# Editing a nanobody against a bacterial YlxR family protein

The target is a bacterial YlxR family protein: MERTCLVTKTKAHPSALLRFTVQNGQLVFDETFKASGRGGYVLKDKVALEKLPKLAGKIAYFLKKKKVEVSLDELEKVKAQALIN

The starting binder is a 125-residue nanobody: EVQLVESGGGLVQPGGSLRLSCAASGFTYSFKNMAWFRQAPGKEREGVSGIGLDPSDTYYADSVKGRFTISSDNAKNTVYLQMNSLRPEDTAVYYCARAKTVNYRGLDPKRYSYWGKGTLVTVSS

This is the structural model for those sequences.
């Protein structure tokens, strides 16, 4: 089943996407796709991942959360992983 | 690995100007949420100015508003602090740092990491 990238609006197979959730106000990537709660998707693509933090307000609205913060260290790890895989 | 290197400090007379540079290397600089801090002898490190992901998103401590201007040059991976109308109380070691979260907008030193070694600014007659 395809999912839509929040950044690019492109539909893709889950294997081309990273899932994220919001836990305690922080955006957390869900590598196993098993984390509970409302989540979003982003392409495994450098450009899409670099744009994701600018969309913090939209992410909060989409996931029905009051506030979303994005850890730079978390994002750095995922960008490296996404480019390798 | 992220490295931040400050430069441009020196001795200047009151009323003078200096421009500080913070050169960044590593992949994390594509996220430009950076700030300048300063520490005078015997005092705690205090926030001076910050710049967000968008280069137009700039903010300043009250003590420097109207005198200091933060800016960035994405092509050079460098953030600048233009300091005008300098006063003796601006004397300090100036540091640049990167926010721990991309959308943080504030000057709390505990919200920052990757501190450089600093550059000394002395404002004296």
């Amino acid at each position: 089943m395809e999912r839509t990238c929040l950044v690019t609006k492109t539909k893709a197979h889950p294997s081309a996407l990273l899932r994220f959730t919001v836990q305690n106000g922080q955006l957390v990537f869900d590598e196993t796709f098993k984390a509970s709660g409302r989540g979003g998707y982003v392409l495994k693509d450098k450009v899409a991942l670099e744009k994701l933090p600018k969309l913090a307000g939209k992410i909060a609205y989409f996931l029905k959360k009051k506030k979303v913060e994005v850890s730079l260290d978390e994002l750095e790890k995922v960008k490296a992983q996404a480019l390798i895989n | 690995e992220v490295q931040l290197v400050e430069s441009g400090g020196g001795l200047v007379q009151p009323g003078g100007s200096l421009r500080l540079s913070c050169a960044a290397s590593g992949f994390t600089y594509s996220f430009k949420n950076m700030a300048w801090f300063r520490q005078a002898p015997g005092k705690e490190r205090e926030g001076v100015s910050g710049i967000g992901l968008d280069p137009s998103d700039t903010y300043y401590a009250d003590s420097v508003k109207g005198r200091f201007t933060i800016s960035s040059d994405n092509a050079k991976n460098t953030v600048y602090l233009q300091m005008n109308s300098l006063r003796p109380e601006d004397t300090a070691v100036y540091y640049c740092a990167r926010a721990k979260t991309v959308n943080y907008r504030g000057l709390d030193p505990k919200r920052y990491s990757y501190w450089g070694k600093g550059t000394l600014v002395t404002v004296s007659s």

The site combines a helical surface with an exposed loop. On the target's helices, hydrophobic Leu49, Pro53, Leu72 and Leu75 lie among charged residues, including Lys46, Glu50, Lys54, Asp73, Glu76 and Lys79. The loop runs from Lys67 to Ser71.

In the starting design, the nanobody's third binding loop, CDR3, pairs backbone to backbone with target Val70 and Leu72, while CDR1 and CDR2 meet the helices. Residues are numbered sequentially along each chain, not by an antibody scheme.

Every structure and binding effect described here is a computational prediction, not a measurement. Each variant is built on and compared with the current lead, the best design up to that point.

## V102P and N103Y

With V102P and N103Y in CDR3, the variant ranks worse than the starting design. Binder Val102 normally rests against target Pro53, Val70 and Leu72 and shares a backbone hydrogen bond with Val70, while binder Asn103 bonds to the backbone of target Val68.

The edited nanobody cannot be placed reliably. Proline has no backbone NH and could disrupt the pairing, but tyrosine may also be responsible.

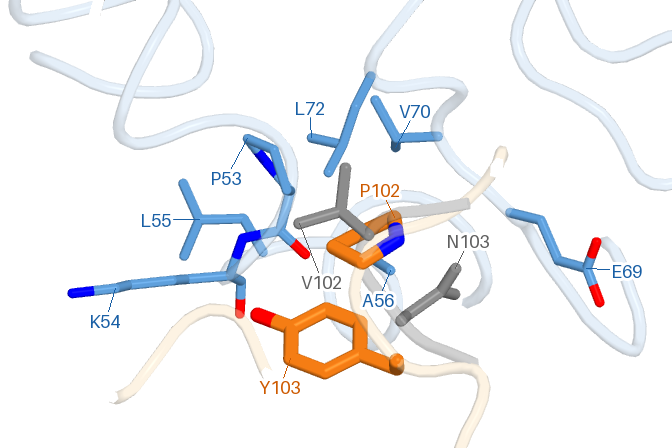
V102P and N103Y near target Pro53, Glu69, Val70 and Leu72, with old side chains in gray, new ones in orange and target residues in blue. Each close-up shows one of several predicted models, with close polar atoms joined by dashes; the discussion ignores those that don't recur across predictions.

## S30V, N103L and Y114A

Predicted binding is weaker with S30V in CDR1 plus N103L and Y114A in CDR3. Binder Ser30 only grazes target Glu50, but Asn103 and Tyr114 hydrogen-bond to target Val68 and Asp73, respectively. Leucine and alanine side chains cannot make such bonds, which may be why no convincing binding arrangement emerges.

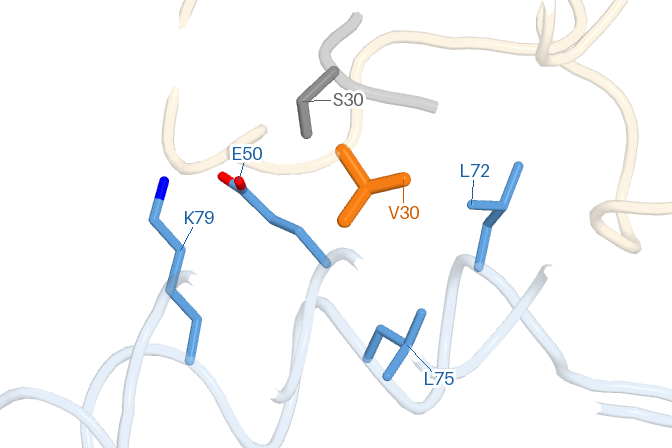
S30V with target Glu50, Leu72, Leu75 and Lys79.

## L53P, N103F and R111Q

Combining L53P in CDR2 with N103F and R111Q in CDR3 comes out behind in the prediction. In the current lead, Leu53 leans on target Lys54, Asn103 bonds to the target backbone, and Arg111 forms a salt bridge with target Glu69.

The variant's placement is uncertain. The edits remove a charge and a hydrogen-bonding amide and constrain a loop, and any of these could matter.

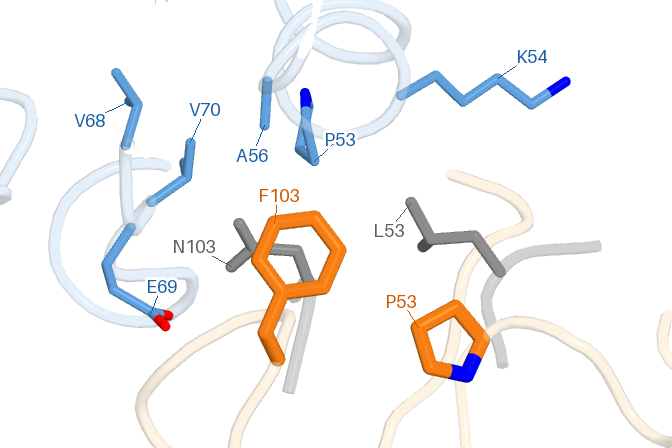
N103F and L53P near target Pro53, Lys54, Val68 and Glu69.

## T101R and R111H

The CDR3 edits T101R and R111H are expected to reduce affinity. Binder Thr101 lies against target Glu69 and Val70, and binder Arg111 pairs with that same glutamate. Histidine is shorter and mostly uncharged, so it probably gives up the salt bridge. The new arginine does not appear to compensate, though the modelled complex is too uncertain to show where it goes.

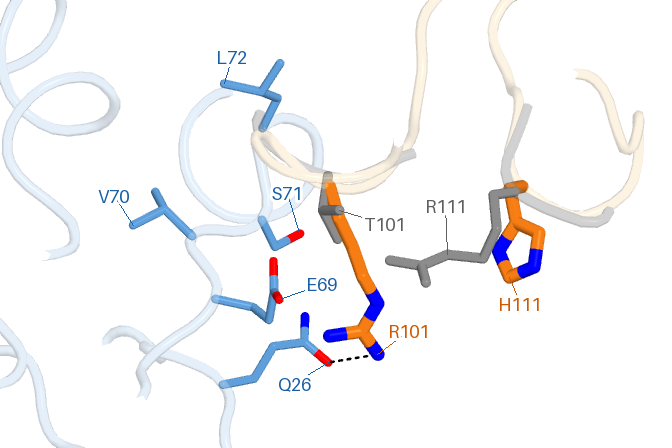
T101R and R111H beside target Gln26, Glu69, Val70 and Ser71.

## F27Y and R98E

The variant carrying F27Y in CDR1 and R98E in CDR3 ranks worse. Binder Phe27 hardly reaches target Glu76, whereas binder Arg98 sits against target Leu72 and forms salt bridges with Asp73 and Glu76.

A glutamate facing those acids would be expected to repel them. That is the likelier cause, but there is no dependable structure of the variant, and F27Y is not tested alone.

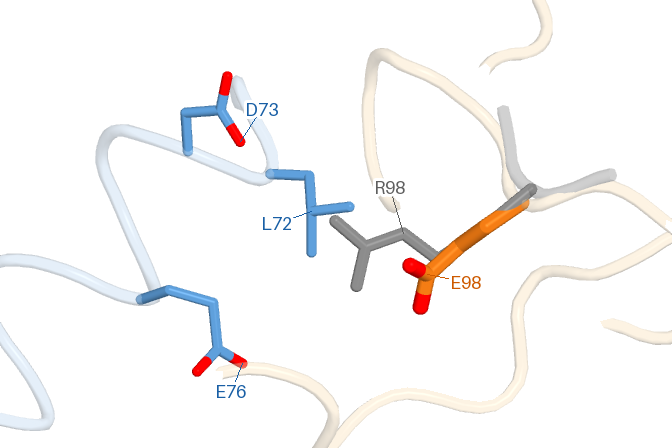
R98E with target Leu72, Asp73 and Glu76.

## F27V and S30L

F27V and S30L, both in CDR1, leave predicted binding about the same. Binder Val27 gives up the old phenylalanine's marginal contact. Leu30 does more than the serine did, settling against target Leu75 and Glu76 and making a backbone hydrogen bond to the latter.

Meanwhile binder Phe31 loses its contact with target Leu72, so gains and losses may cancel. The starting design remains the current lead.

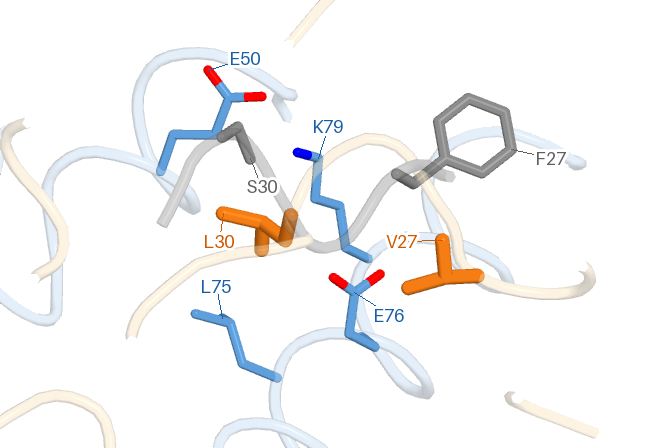
S30L and F27V near target Glu50, Leu75, Glu76 and Lys79.

## Y29N, F31T and T101F

Together, Y29N and F31T in CDR1 and T101F in CDR3 come out ahead in the prediction. Binder Phe101 keeps the threonine's contacts with target Glu69 and Val70 and extends to Gln26 and Ser71. A broad ring can lie across a loop even where the side chains are polar.

CDR1 gives ground. Binder position 29 has no lasting contact before or after, and Thr31 loses the phenylalanine's packing against target Glu50, Pro53, Leu72 and Leu75. Target Glu76 also loses its backbone hydrogen bond from binder Thr28 and its salt bridge with binder Arg98.

The contacts suggest that Phe101 outweighs these losses, although its effect is not isolated. All three edits are carried forward.

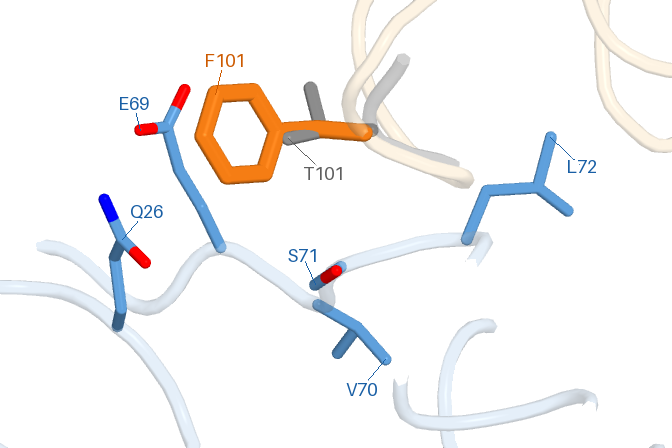
T101F with target Gln26, Glu69, Val70, Ser71 and Leu72.

## N29F and S30N

Predicted binding is stronger with N29F and S30N in CDR1. Neither position holds a steady contact beforehand. Now binder Phe29 nestles among target Lys46, Leu49, Glu50, Leu75, Glu76, Lys79 and Ala82, and its backbone bonds to Glu76. The leucines and the carbon stems of the charged residues plausibly make a good seat for a ring.

Binder Asn30 adds a backbone hydrogen bond to target Glu50. Nearby, binder Phe27 reaches target Leu72, and binder Thr28 gains backbone bonds to target Lys46 and Glu76, although binder Tyr114 stops packing against target Asp73. CDR1 seems to engage as a unit, and this variant becomes the current lead.

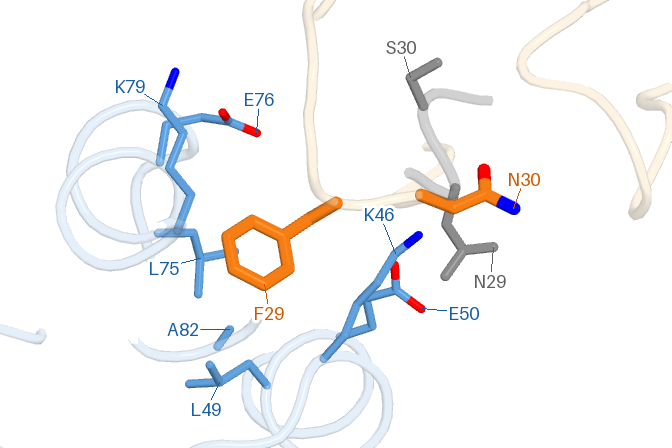
N29F and S30N among target Lys46, Leu49, Glu50, Leu75, Glu76 and Lys79, with the old binder overlaid on the new pose.

## G26N, T31V and Y114K

G26N and T31V in CDR1, combined with Y114K in CDR3, rank worse. Binder position 26 skims target Glu76 either way, and Val31 loses the threonine's faint contact with target Leu72 and Leu75.

The clearer change is at binder Tyr114, which covers target Leu72 and hydrogen-bonds to Asp73. Lysine scarcely reaches that aspartate despite its complementary charge. Binder Phe29 picks up target Leu72, but binder Phe27 and Thr28 lose contacts, so the cost may be spread across both loops.

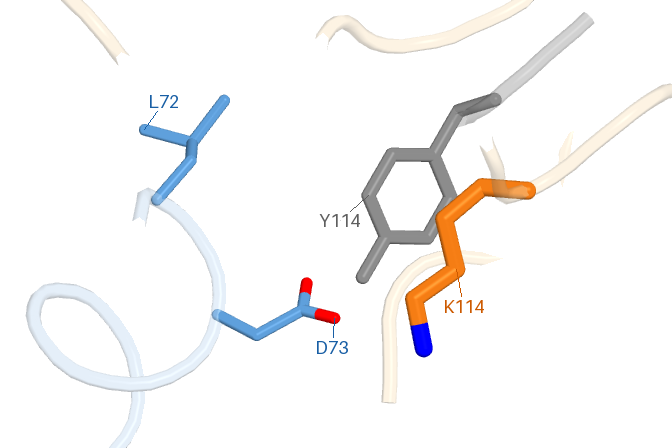
Y114K beside target Leu72 and Asp73.

## F27R and R111K

F27R in CDR1 with R111K in CDR3 is expected to reduce affinity. Binder Arg27 abandons the ring's contact with target Leu72, and the neighboring Thr28 loses its backbone bonds to target Lys46 and Glu76 and its packing against Lys79.

Binder Lys111 preserves the salt bridge to target Glu69 but sits near the like charge of target Lys67. Although binder Tyr114 regains packing against target Asp73, a loosened CDR1 plausibly matters more.

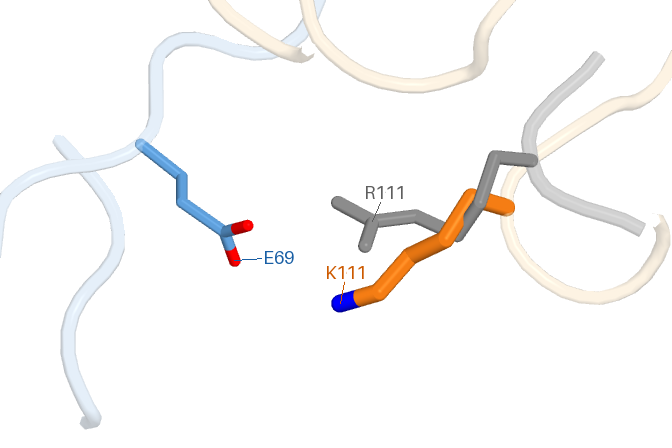
R111K with target Glu69.

## G26D and F101L

With G26D in CDR1 and F101L in CDR3, predicted binding is far weaker. Binder Leu101 still meets target Glu69 and Ser71 but no longer covers Gln26 or Val70. Binder Thr28 and Phe29 each lose a hydrogen bond to target Glu76, and binder Val102 slips off target Leu75.

Binder Asp26, like the glycine, only brushes target Glu76, but it brings a negative charge near that acid. Repulsion may compound the loss of the ring.

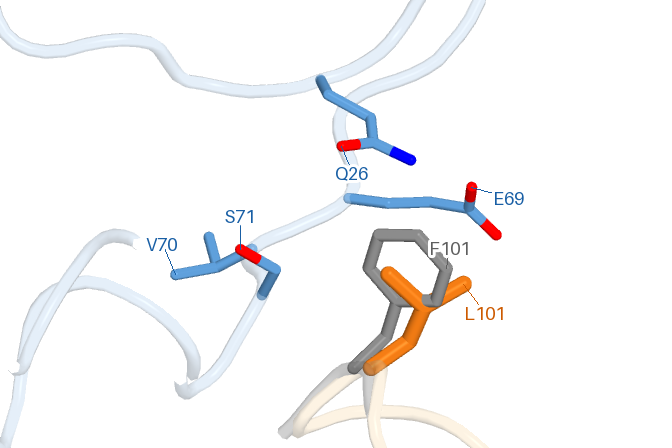
F101L with target Gln26, Glu69, Val70 and Ser71.

## F101V and R111H

The CDR3 pair F101V and R111H falls behind the current lead in the prediction. Of the surface that binder Phe101 covers, valine reaches only target Glu69, and binder His111 loses the salt bridge to that residue.

Binder Thr31 gains contact with target Glu50 while binder Val102 loses target Leu75. Both edits appear to weaken the hold on the target loop.

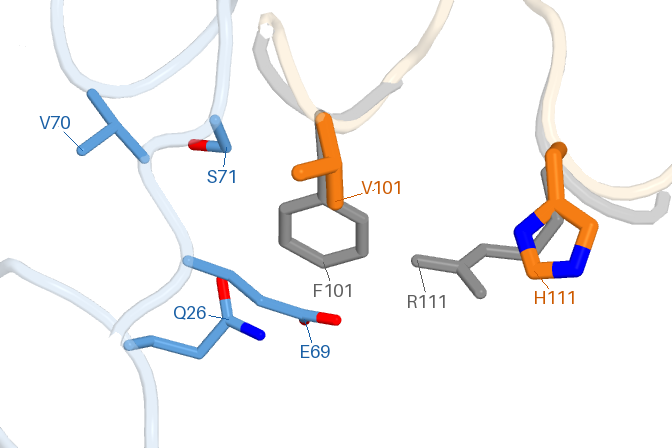
F101V and R111H near target Gln26, Glu69, Val70 and Ser71.

## T28N and F101K

T28N in CDR1 and F101K in CDR3 give a variant that ranks far worse. In the current lead, Thr28 hydrogen-bonds to target Lys46 and Glu76 and rests against Lys79 and Leu83, while binder Phe101 spans the target loop and Gln26.

No trustworthy placement is found after the edits. Asparagine lacks threonine's branched shape, and lysine replaces a flat ring with a flexible, charged chain, so both parts of the interface may be disturbed at once.

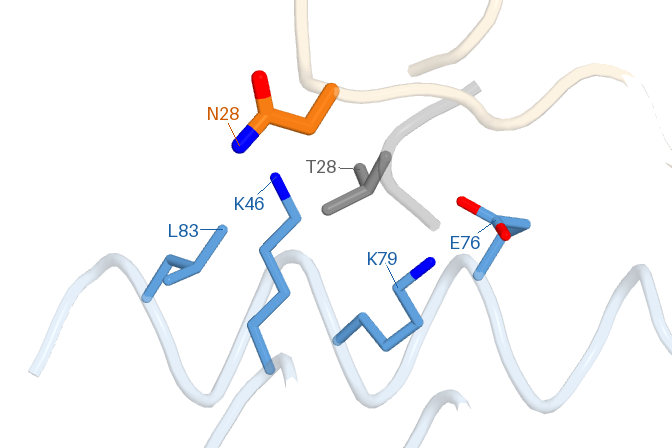
T28N with target Lys46, Glu76, Lys79 and Leu83.

## F27P and N30D

Lower affinity is predicted for F27P and N30D in CDR1. Binder Pro27 no longer reaches target Leu72. Binder Asp30 loses the backbone bond to target Glu50 and ends up near the negative charge of Glu76.

Binder Thr28 also sheds its backbone bonds and its contact with target Lys79. Proline's restricted backbone, charge repulsion or both could be displacing the loop.

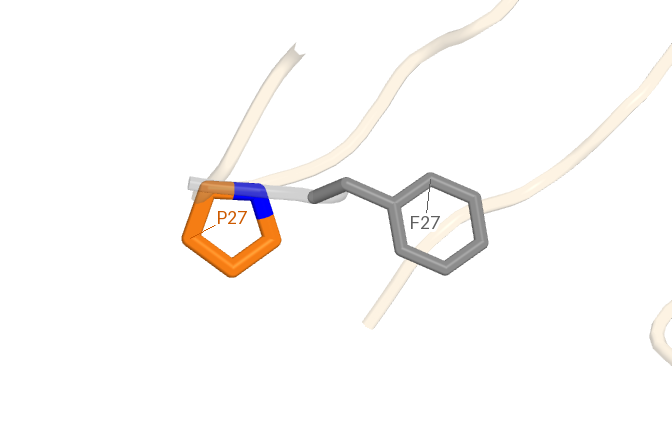
F27P with the old binder overlaid on the new pose and no target residue near enough to draw.

## F29W and F101L

F29W in CDR1 with F101L in CDR3 ranks worse. Binder Trp29 occupies much the same patch as phenylalanine, adding target Leu72 but losing Glu76, to which binder Thr28 also stops bonding. Binder Leu101 again misses target Gln26 and Val70, and binder Val102 loses its packing against target Val70.

Since F101L also appears in another unfavorable variant, this result does not establish that tryptophan itself is harmful.

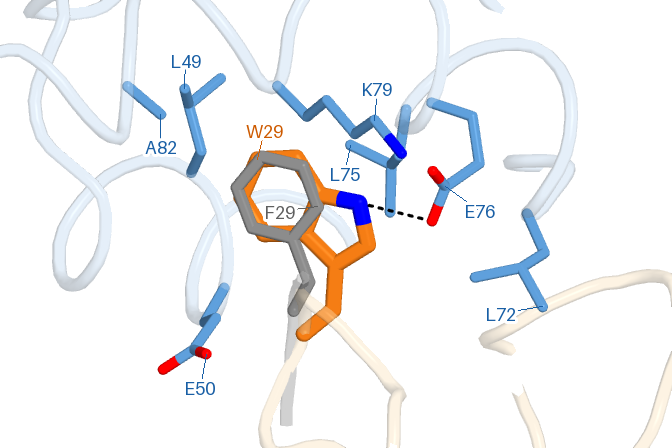
F29W among target Leu49, Glu50, Leu72, Leu75, Glu76 and Lys79.

## T31F and S56D

T31F in CDR1 and S56D in CDR2 are expected to enhance affinity. Where binder Thr31 only grazes target Leu72 and Leu75, the restored phenylalanine packs against both, as well as Glu50 and Pro53. Binder position 56 has no stable target contact as either residue.

Binder Phe29 loses its backbone bond to target Glu76, and binder Val102 loses packing against target Val70 and Leu75. Covering the largely hydrophobic patch with a ring probably repays these costs, though a contribution from Asp56 cannot be excluded. Both edits are kept.

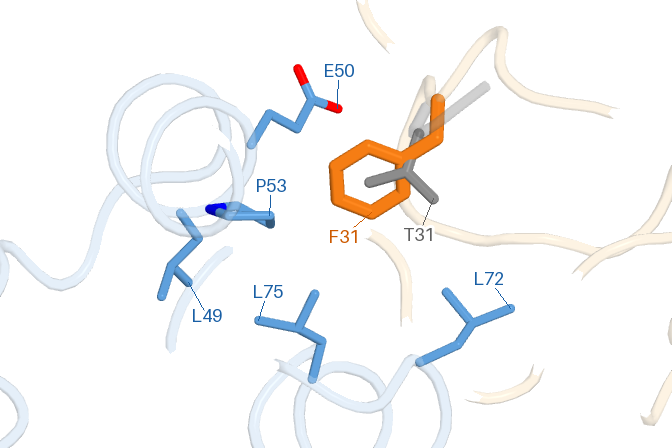
T31F with target Leu49, Glu50, Pro53, Leu72 and Leu75.

## The resulting design: Y29F, S30N, S56D and T101F

The best design overall is: EVQLVESGGGLVQPGGSLRLSCAASGFTFNFKNMAWFRQAPGKEREGVSGIGLDPDDTYYADSVKGRFTISSDNAKNTVYLQMNSLRPEDTAVYYCARAKFVNYRGLDPKRYSYWGKGTLVTVSS

It ranks far better than the start, with moderate confidence in its predicted interface. Its net edits are Y29F, S30N, S56D and T101F, since binder position 31 has returned to phenylalanine.

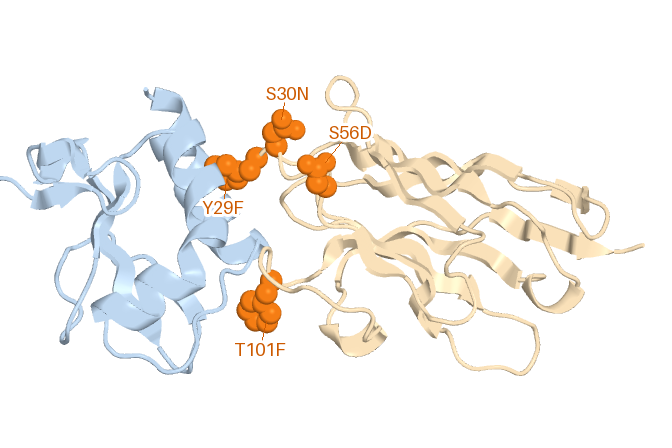
The whole final complex, with the target in pale blue, the binder in pale orange and side chains that differ from the start as orange spheres.

## What this target wants from a binder

The predictions favor aromatic rings on both parts of the site. Binder Phe29 and Phe31 cover the target's helical patch around Leu49, Pro53, Leu72 and Leu75, while binder Phe101 lies across target Gln26 and the loop from Glu69 to Ser71. Binder Phe27, Arg98 and Tyr114 gather around target Leu72.

They also favor keeping the polar framework around those rings. Binder Lys100 and Val102 pair with the target backbone, and Asn103 offers it a small hydrogen-bonding side chain. Binder Thr28 and Asn30 tie CDR1 to the helices, largely through their backbones. At the edges, binder Arg111, Tyr114 and Asp54 pair with target Glu69, Asp73 and Lys54, respectively.

The predictions disfavor binder variants with proline in the contacting loops, acids at positions 26, 30 or 98 near target Glu76, hydrophobic replacements for Asn103, or substitutions of Thr28, Arg111 or Tyr114. The same holds for swapping Phe101 for a smaller or charged side chain. Because every variant combines edits, each of these preferences is an inference from computed contacts and rankings.